# Exploring a nanobody's interface with a HicA toxin

The target is a type II toxin-antitoxin system HicA family toxin from Betaproteobacteria: MSKKDKLLLRLIGPPAPKDFPWSDLLTVMGHCGFVHRCSGGSHFTFEHHSGFRFTVSRTHPGGILKAYQVRDVLEALTMVGALNGEERNG

The starting binder is a nanobody: QVQLQESGGGLVQAGGSLRLSCAASGIFSNSTPVAWYRQTPGKQRERIAIILRNGDKLYVDSVKGRFTISRDDAKNTMYLQMNSLIPEDTAVYYCNLIRIRPRDISYFWGRGTQVTVSS

Folding the sequences together gives this model.
Amino acid sequence: MSKKDKLLLRLIGPPAPKDFPWSDLLTVMGHCGFVHRCSGGSHFTFEHHSGFRFTVSRTHPGGILKAYQVRDVLEALTMVGALNGEERNG
Amino acid sequence: QVQLQESGGGLVQAGGSLRLSCAASGIFSNSTPVAWYRQTPGKQRERIAIILRNGDKLYVDSVKGRFTISRDDAKNTMYLQMNSLIPEDTAVYYCNLIRIRPRDISYFWGRGTQVTVSS
């Protein structure tokens, strides 16, 4: 299992991480097919090669993801998985 | 609410095989990550296998090549095929489902099934 795989699994949980560093997020998102742009030093736009896009703002103090950012990132990762195949409704 | 129920555990001789099943009563086909954990007394649960949303399967080194995780979306069931079992595989095995919805992440656990591998 690669370092990048271990970081992804730590992000996913359970439990949801409370101390996930921003730098590790950039590594995980690249691993999952996203490129990023930063404007204003803190506003990151992530774009998946499928065309899906979302934005996350880096908190300056500490550089740690807040709980709602973890949720937003996990939702984005879920969405791009749906673009690789047909979703089934349960 | 999603409810998970494991089955297929039991006593097996070293070198043997078991297939664990985890039946889900809720939304399984939302392409949520599904995983198997195990726990020995006095230790924390450890994730040993996971299917990610994109279908990728990841294993810890101690089970890689011996265990296979799979899912059958039509039956709302996930599986763990356990081959070449060794006494160190003795544990309670739990299935786990991570449901991701807008502004909501939920983790669901089964009740666990005992696997005992005798030498």

The site combines the target's helical Asp5, Leu9 and Ile12, its Gly13 to Ala16 loop, a helix carrying Arg71, Leu74, Glu75 and Thr78, and the loop from Gly81 onward. Numbering is sequential along each chain, with no antibody scheme.

Every structure and change in binding here is predicted, not measured. Each mutant is made from, and compared with, the best design so far, called the template.

Q: What does I105F+Y107E do? In CDR3, Ile105 rests on target Arg71 and Leu74, while Tyr107 lies along the target's Pro14 loop, hydrogen-bonding to the backbone of Ile12 and Ala16.

A: It is expected to reduce affinity, and no reliable pose emerges. Glutamate probably cannot replace the ring's packing, though phenylalanine may also fit poorly.

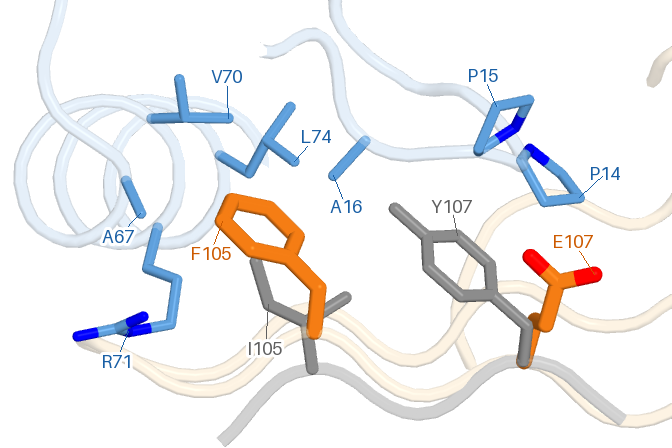
I105F+Y107E on the template's pose near target Pro14, Arg71 and Leu74, with old side chains gray, new ones orange and target residues blue. Throughout, dashed lines are the polar contacts of just the one model drawn; a bond that most other predictions lack is treated as absent in the text.

Q: What about I27L, at a CDR1 position with no steady target contact?

A: Predicted binding is about the same, so the template stays. Leu27 only grazes target Arg88, and binder Tyr107 loses its hydrogen bond to target Ala16, apparently at little cost.

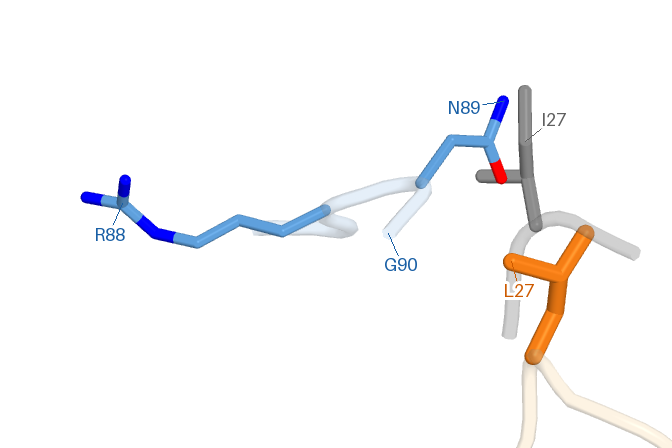
I27L near target Arg88, Asn89 and Gly90.

Q: How does R53D+Y107D fare? It replaces CDR2's Arg53, which hydrogen-bonds to the backbone of target Thr78, and the loop-binding tyrosine.

A: The mutant is less likely to bind, by the model, and its placement is uncertain. Aspartates are short and cannot donate hydrogen bonds to backbone carbonyls, which could matter at either position.

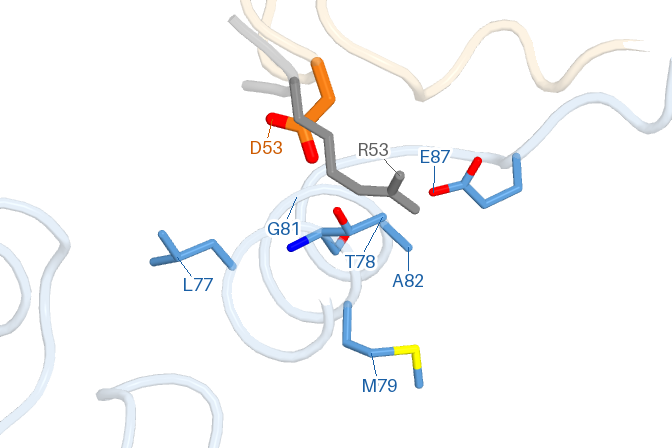
R53D on the template's pose near target Thr78 and Gly81.

Q: What happens with R53S+L58N? Binder Arg53 reaches target Thr78, and binder Leu58 leans on target Asp5 and Leu9.

A: Expected affinity falls, with no dependable pose. Serine may lack the reach, or asparagine may be too polar for target Leu9.

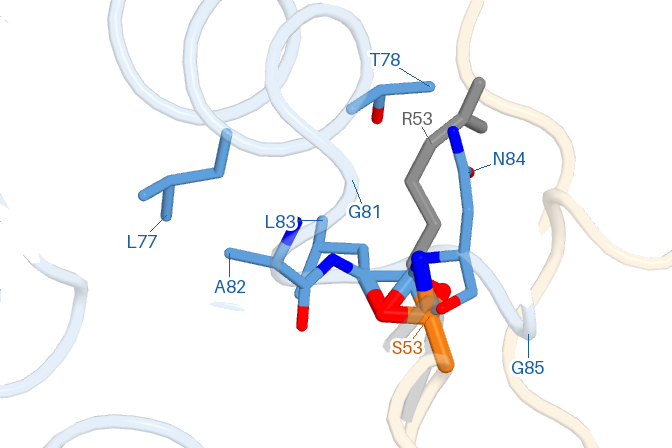
R53S near target Thr78, Gly81 and Ala82.

Q: And I27L+I105Q? Binder Ile27 has no regular partner, while binder Ile105 meets target Arg71 and Leu74.

A: The model sees little difference, and the template stands. Gln105 stays against target Arg71 and hydrogen-bonds to its backbone, perhaps offsetting lost packing on Leu74. Binder Ile100 also loses contact with target Glu75.

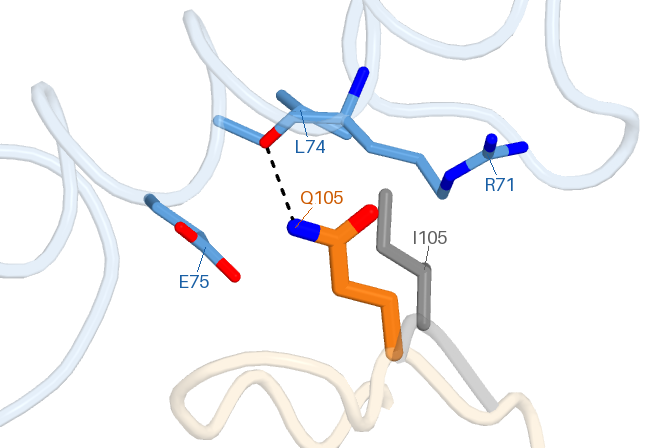
I105Q near target Arg71, Leu74 and Glu75.

Q: What follows from S31I+N96R? CDR1's Ser31 makes no consistent contact, and CDR3's Asn96 sits against target Pro14.

A: Binding becomes less likely, by the model, which settles on no pose. A long, charged arginine may crowd the proline, though its effect is not isolated.

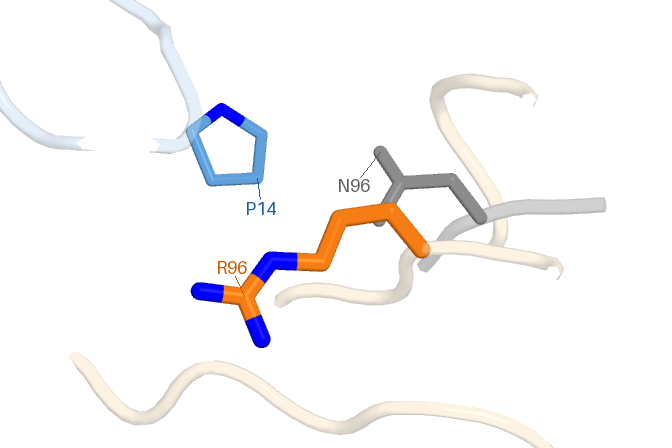
N96R beside target Pro14.

Q: What does I100Q do alone? CDR3's Ile100 lies against target Leu74 and Glu75.

A: This substitution is expected to reduce affinity. No trustworthy pose remains, but a polar amide is plausibly a poorer partner than isoleucine for the target's leucine.

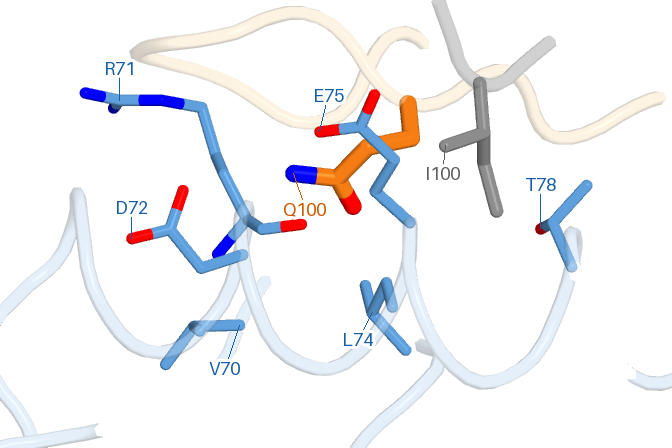
I100Q on the template's pose near target Leu74, Glu75 and Thr78.

Q: How about N30A+Y59K? Binder Asn30 and Tyr59 just brush target Glu87 and Met1, respectively.

A: The mutant is about as likely to bind, by the model, and is not kept. The pose shifts, Ala30 has no steady partner, and Lys59 still skims target Met1. Neither old side chain seems to contribute much.

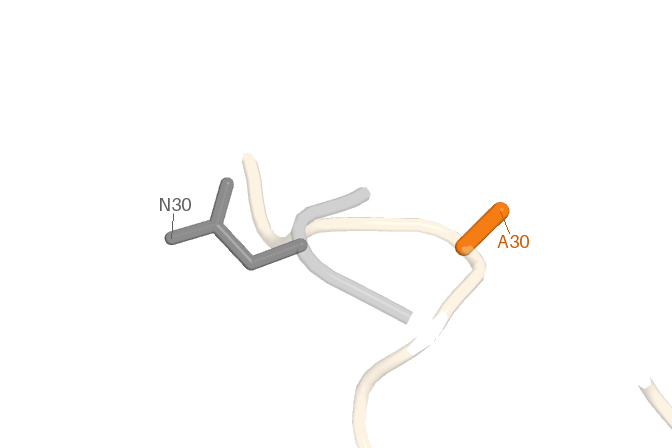
N30A, with the old binder laid onto the new pose and no target residue close enough to draw.

Q: What comes of I105V+Y107M? The old residues cover the target's Arg71 and Leu74 and its Pro14 loop, respectively.

A: Predicted affinity drops, and the pose is unresolved. Methionine is hydrophobic but has neither ring nor hydroxyl, a possible cause that this pair cannot separate from the valine.

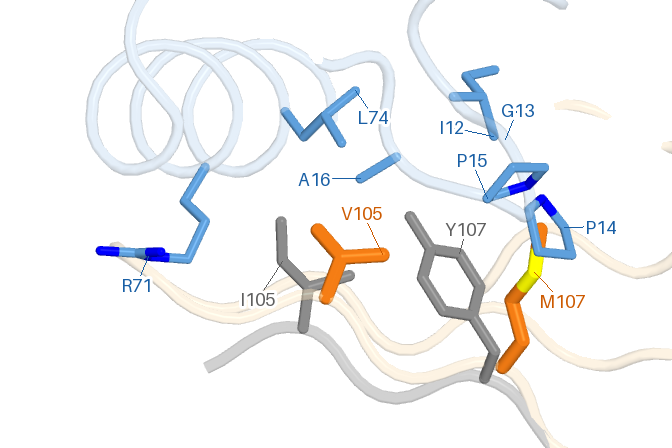
I105V+Y107M on the template's pose near target Ile12, Pro14 and Leu74.

Q: What about Y107F, which keeps the ring that lies on target Pro14 and removes the hydroxyl?

A: It is less likely to bind, by the model, and cannot be placed with confidence. This suggests that the hydroxyl's hydrogen bonding to the target backbone matters beyond the ring's packing.

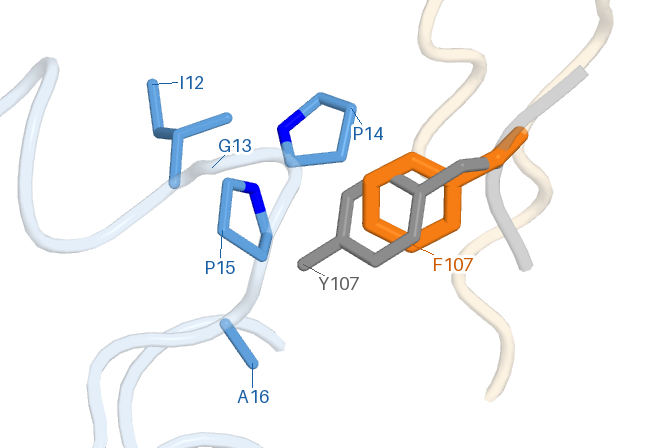
Y107F beside target Ile12 through Ala16.

Q: What does L52E+R103A do? Binder Leu52 lightly touches target Leu8, Leu9 and Ile12, and binder Arg103 grazes target Arg71 and Glu75.

A: The pair is expected to reduce affinity, leaving no clear pose. A negative charge beside that hydrophobic patch could be costly, as could losing a positive one near target Glu75.

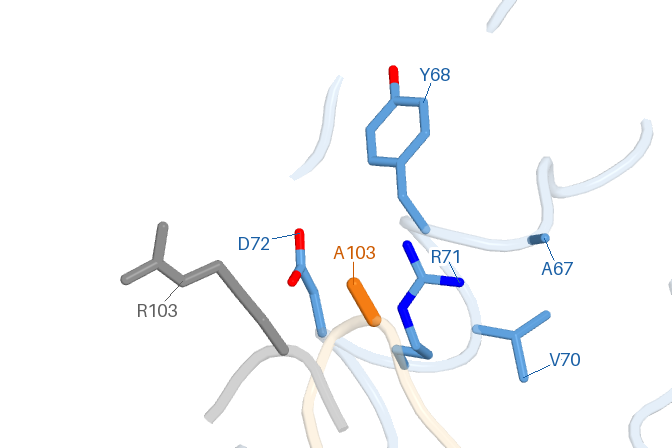
R103A on the template's pose near target Tyr68, Arg71 and Asp72.

Q: How does I50L+N96G fare? Binder Ile50 contacts target Leu9, and binder Asn96 contacts target Pro14.

A: The model rates binding as less likely and gives no firm pose. Glycine removes a side chain from beside the proline, and leucine branches differently from isoleucine, so either might loosen the fit.

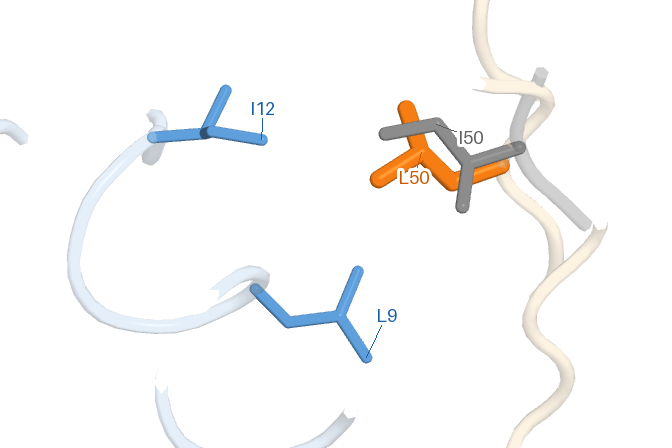
I50L near target Leu9 and Ile12.

Q: What happens with D56Y, where CDR2's Asp56 has no steady contact?

A: It is expected to enhance affinity and becomes the template. Tyr56 only brushes target Asp5, so contacts explain little. Removing a negative charge near that aspartate may be what helps.

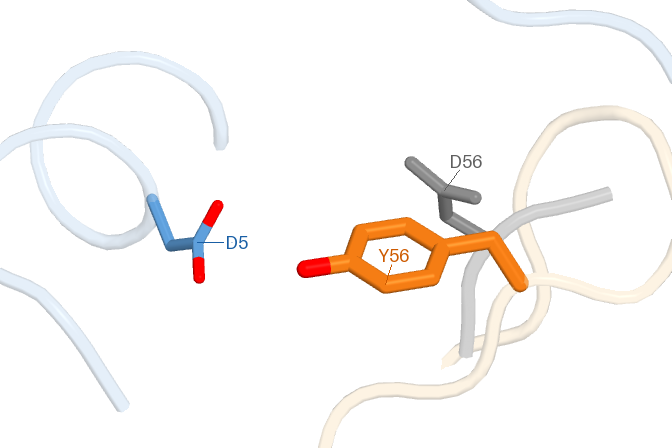
D56Y beside target Asp5.

Q: What about R53K+Y107L? Binder Arg53 now hydrogen-bonds to the backbone of target Gly81 and also meets Ala82 and Asn84. Binder Tyr107 still holds target Ile12 and the Pro14 loop.

A: Binding is far less likely, by the model, with no credible pose. Leucine cannot make tyrosine's hydrogen bond, and lysine may poorly mimic arginine's broad, flat tip.

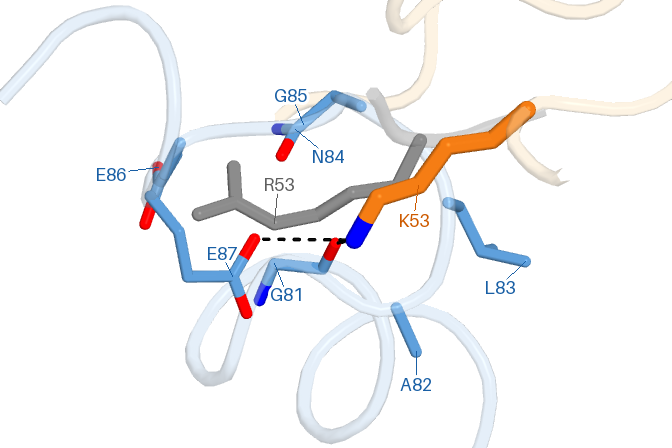
R53K near target Gly81, Ala82 and Asn84.

Q: What does I98V+I105V do? In CDR3, Ile98 touches target Ile12 and Pro14, and Ile105 touches target Arg71 and Leu74.

A: The mutant is more likely to bind, by the model, and both substitutions are carried forward. Val98 keeps only target Ile12, Val105 keeps both partners, and framework Tyr37 gains a hydrogen bond to the backbone of target Pro14. Smaller side chains may let the surfaces settle together. This also points to methionine as the likelier problem in I105V+Y107M.

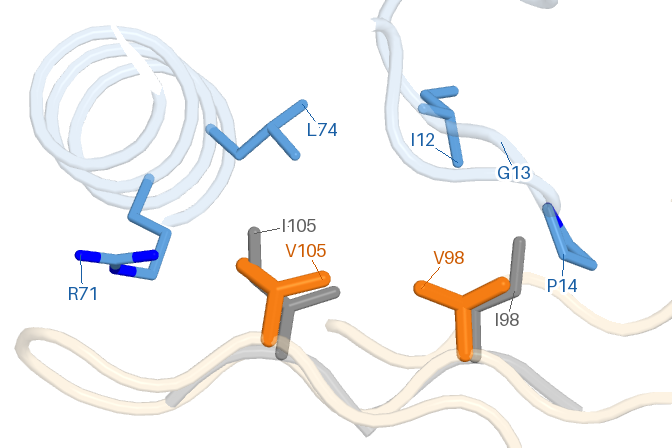
I98V+I105V near target Ile12, Pro14, Arg71 and Leu74.

Q: And N30S+P102R? Binder Asn30 has no steady partner here, while binder Pro102 rests on target Glu75.

A: The pair is expected to enhance affinity, giving a new template. Ser30 makes a backbone-to-backbone hydrogen bond with target Gly85 and contacts Glu86. Arg102 stays on target Glu75, where its charge may help. Binder Leu52 gains packing on target Leu9, and binder Arg53 meets target Ala82 and hydrogen-bonds to its backbone. Neither substitution can take sole credit.

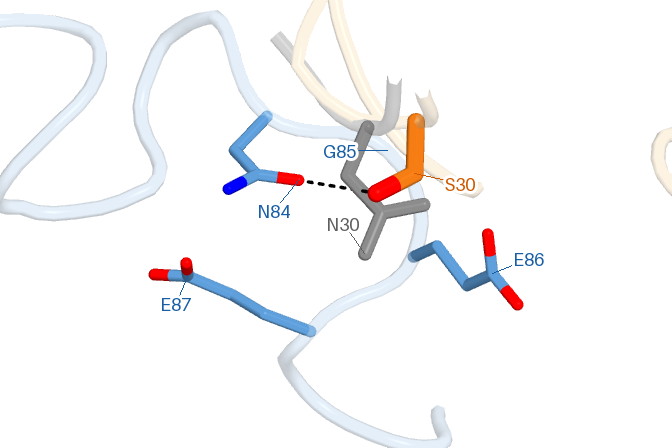
N30S near target Gly85 and Glu86.

Q: What follows from L58Y+Y107A? Binder Leu58 sits on target Asp5 and Leu9, while binder Tyr107 bonds to target Ile12 and covers Gly13 through Ala16.

A: Expected affinity falls sharply. Tyr58 adds contact with target Met1 and a hydrogen bond to Asp5, and binder Val98 picks up target Pro14. But Ala107 touches only that proline, and the recent gains at binder Leu52 and Arg53 disappear. Losing Tyr107 probably outweighs the additions.

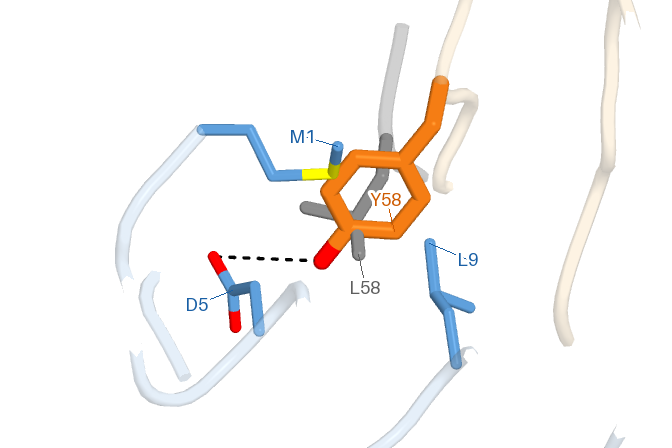
L58Y near target Met1, Asp5 and Leu9.

Q: How does R53K+Y107L fare on this template? Binder Arg53 now lies along target Ala82 to Asn84, and binder Tyr107 along the Pro14 loop.

A: It is again expected to reduce affinity greatly, and the pose is uncertain. The intervening gains apparently cannot make up for changing these two backbone-binding residues together.

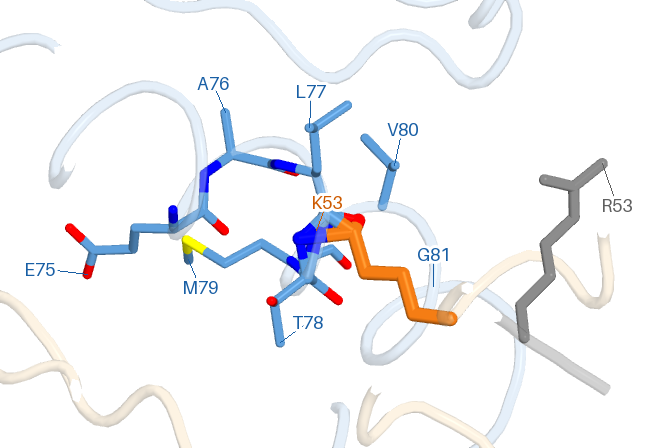
R53K near target Glu75 through Gly81.

Q: What does S31R do? Binder Ser31 now lightly touches target Thr78, Leu83 and Asn84.

A: Binding is less likely, by the model, so the template stays. Arg31 settles against target Asn84, while binder Arg53 loses that contact and its hydrogen bond to target Ala82. The two arginines may compete for the same loop.

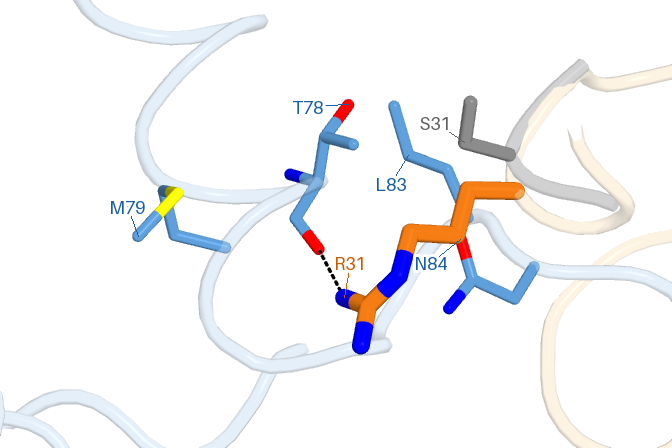
S31R near target Thr78, Leu83 and Asn84.

The best design carries N30S+D56Y+I98V+P102R+I105V: QVQLQESGGGLVQAGGSLRLSCAASGIFSSSTPVAWYRQTPGKQRERIAIILRNGYKLYVDSVKGRFTISRDDAKNTMYLQMNSLIPEDTAVYYCNLVRIRRRDVSYFWGRGTQVTVSS

By the model, it is far more likely to bind than the starting nanobody, and its interface is confidently predicted.

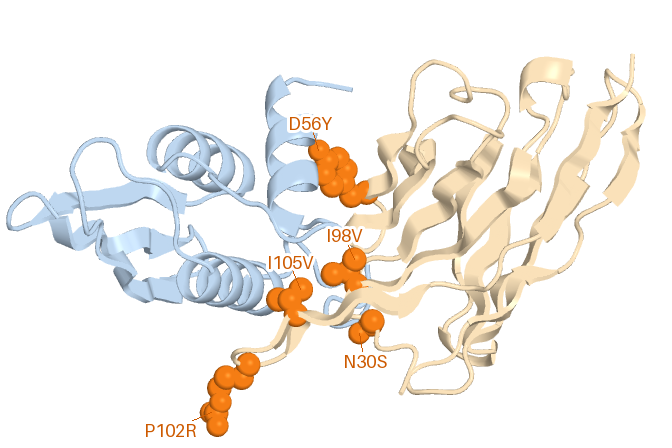
The final complex, with the target pale blue, the binder pale orange and side chains that differ from the start as orange spheres.

The predictions most clearly favor tyrosine at binder position 107, with its ring along the target's Pro14 loop and its hydroxyl bonded to the Ile12 backbone. Every mutant replacing it fares worse, even Y107F alone. Binder Tyr37, Asn96 and Trp109 complete the surroundings of that proline.

On the helices, they favor mostly hydrophobic packing: binder Ile50, Leu52 and Leu58 on target Leu9, binder Val98 on target Ile12, and binder Ile100 and Val105 on target Leu74, though position 105 also tolerates glutamine. Near the target's acids, they favor binder Tyr56, which ends up hydrogen-bonded to target Asp5, and binder Arg102 beside target Glu75, tested only together with Ser30. Binder Ser30 and Arg53 hold the backbone of the target's Ala82 to Gly85 loop.

The predictions argue against glutamine at binder position 100 and arginine at 31. Less certainly, because the evidence comes from paired substitutions, they also discourage an acid at 52 and replacing Arg53 or Asn96.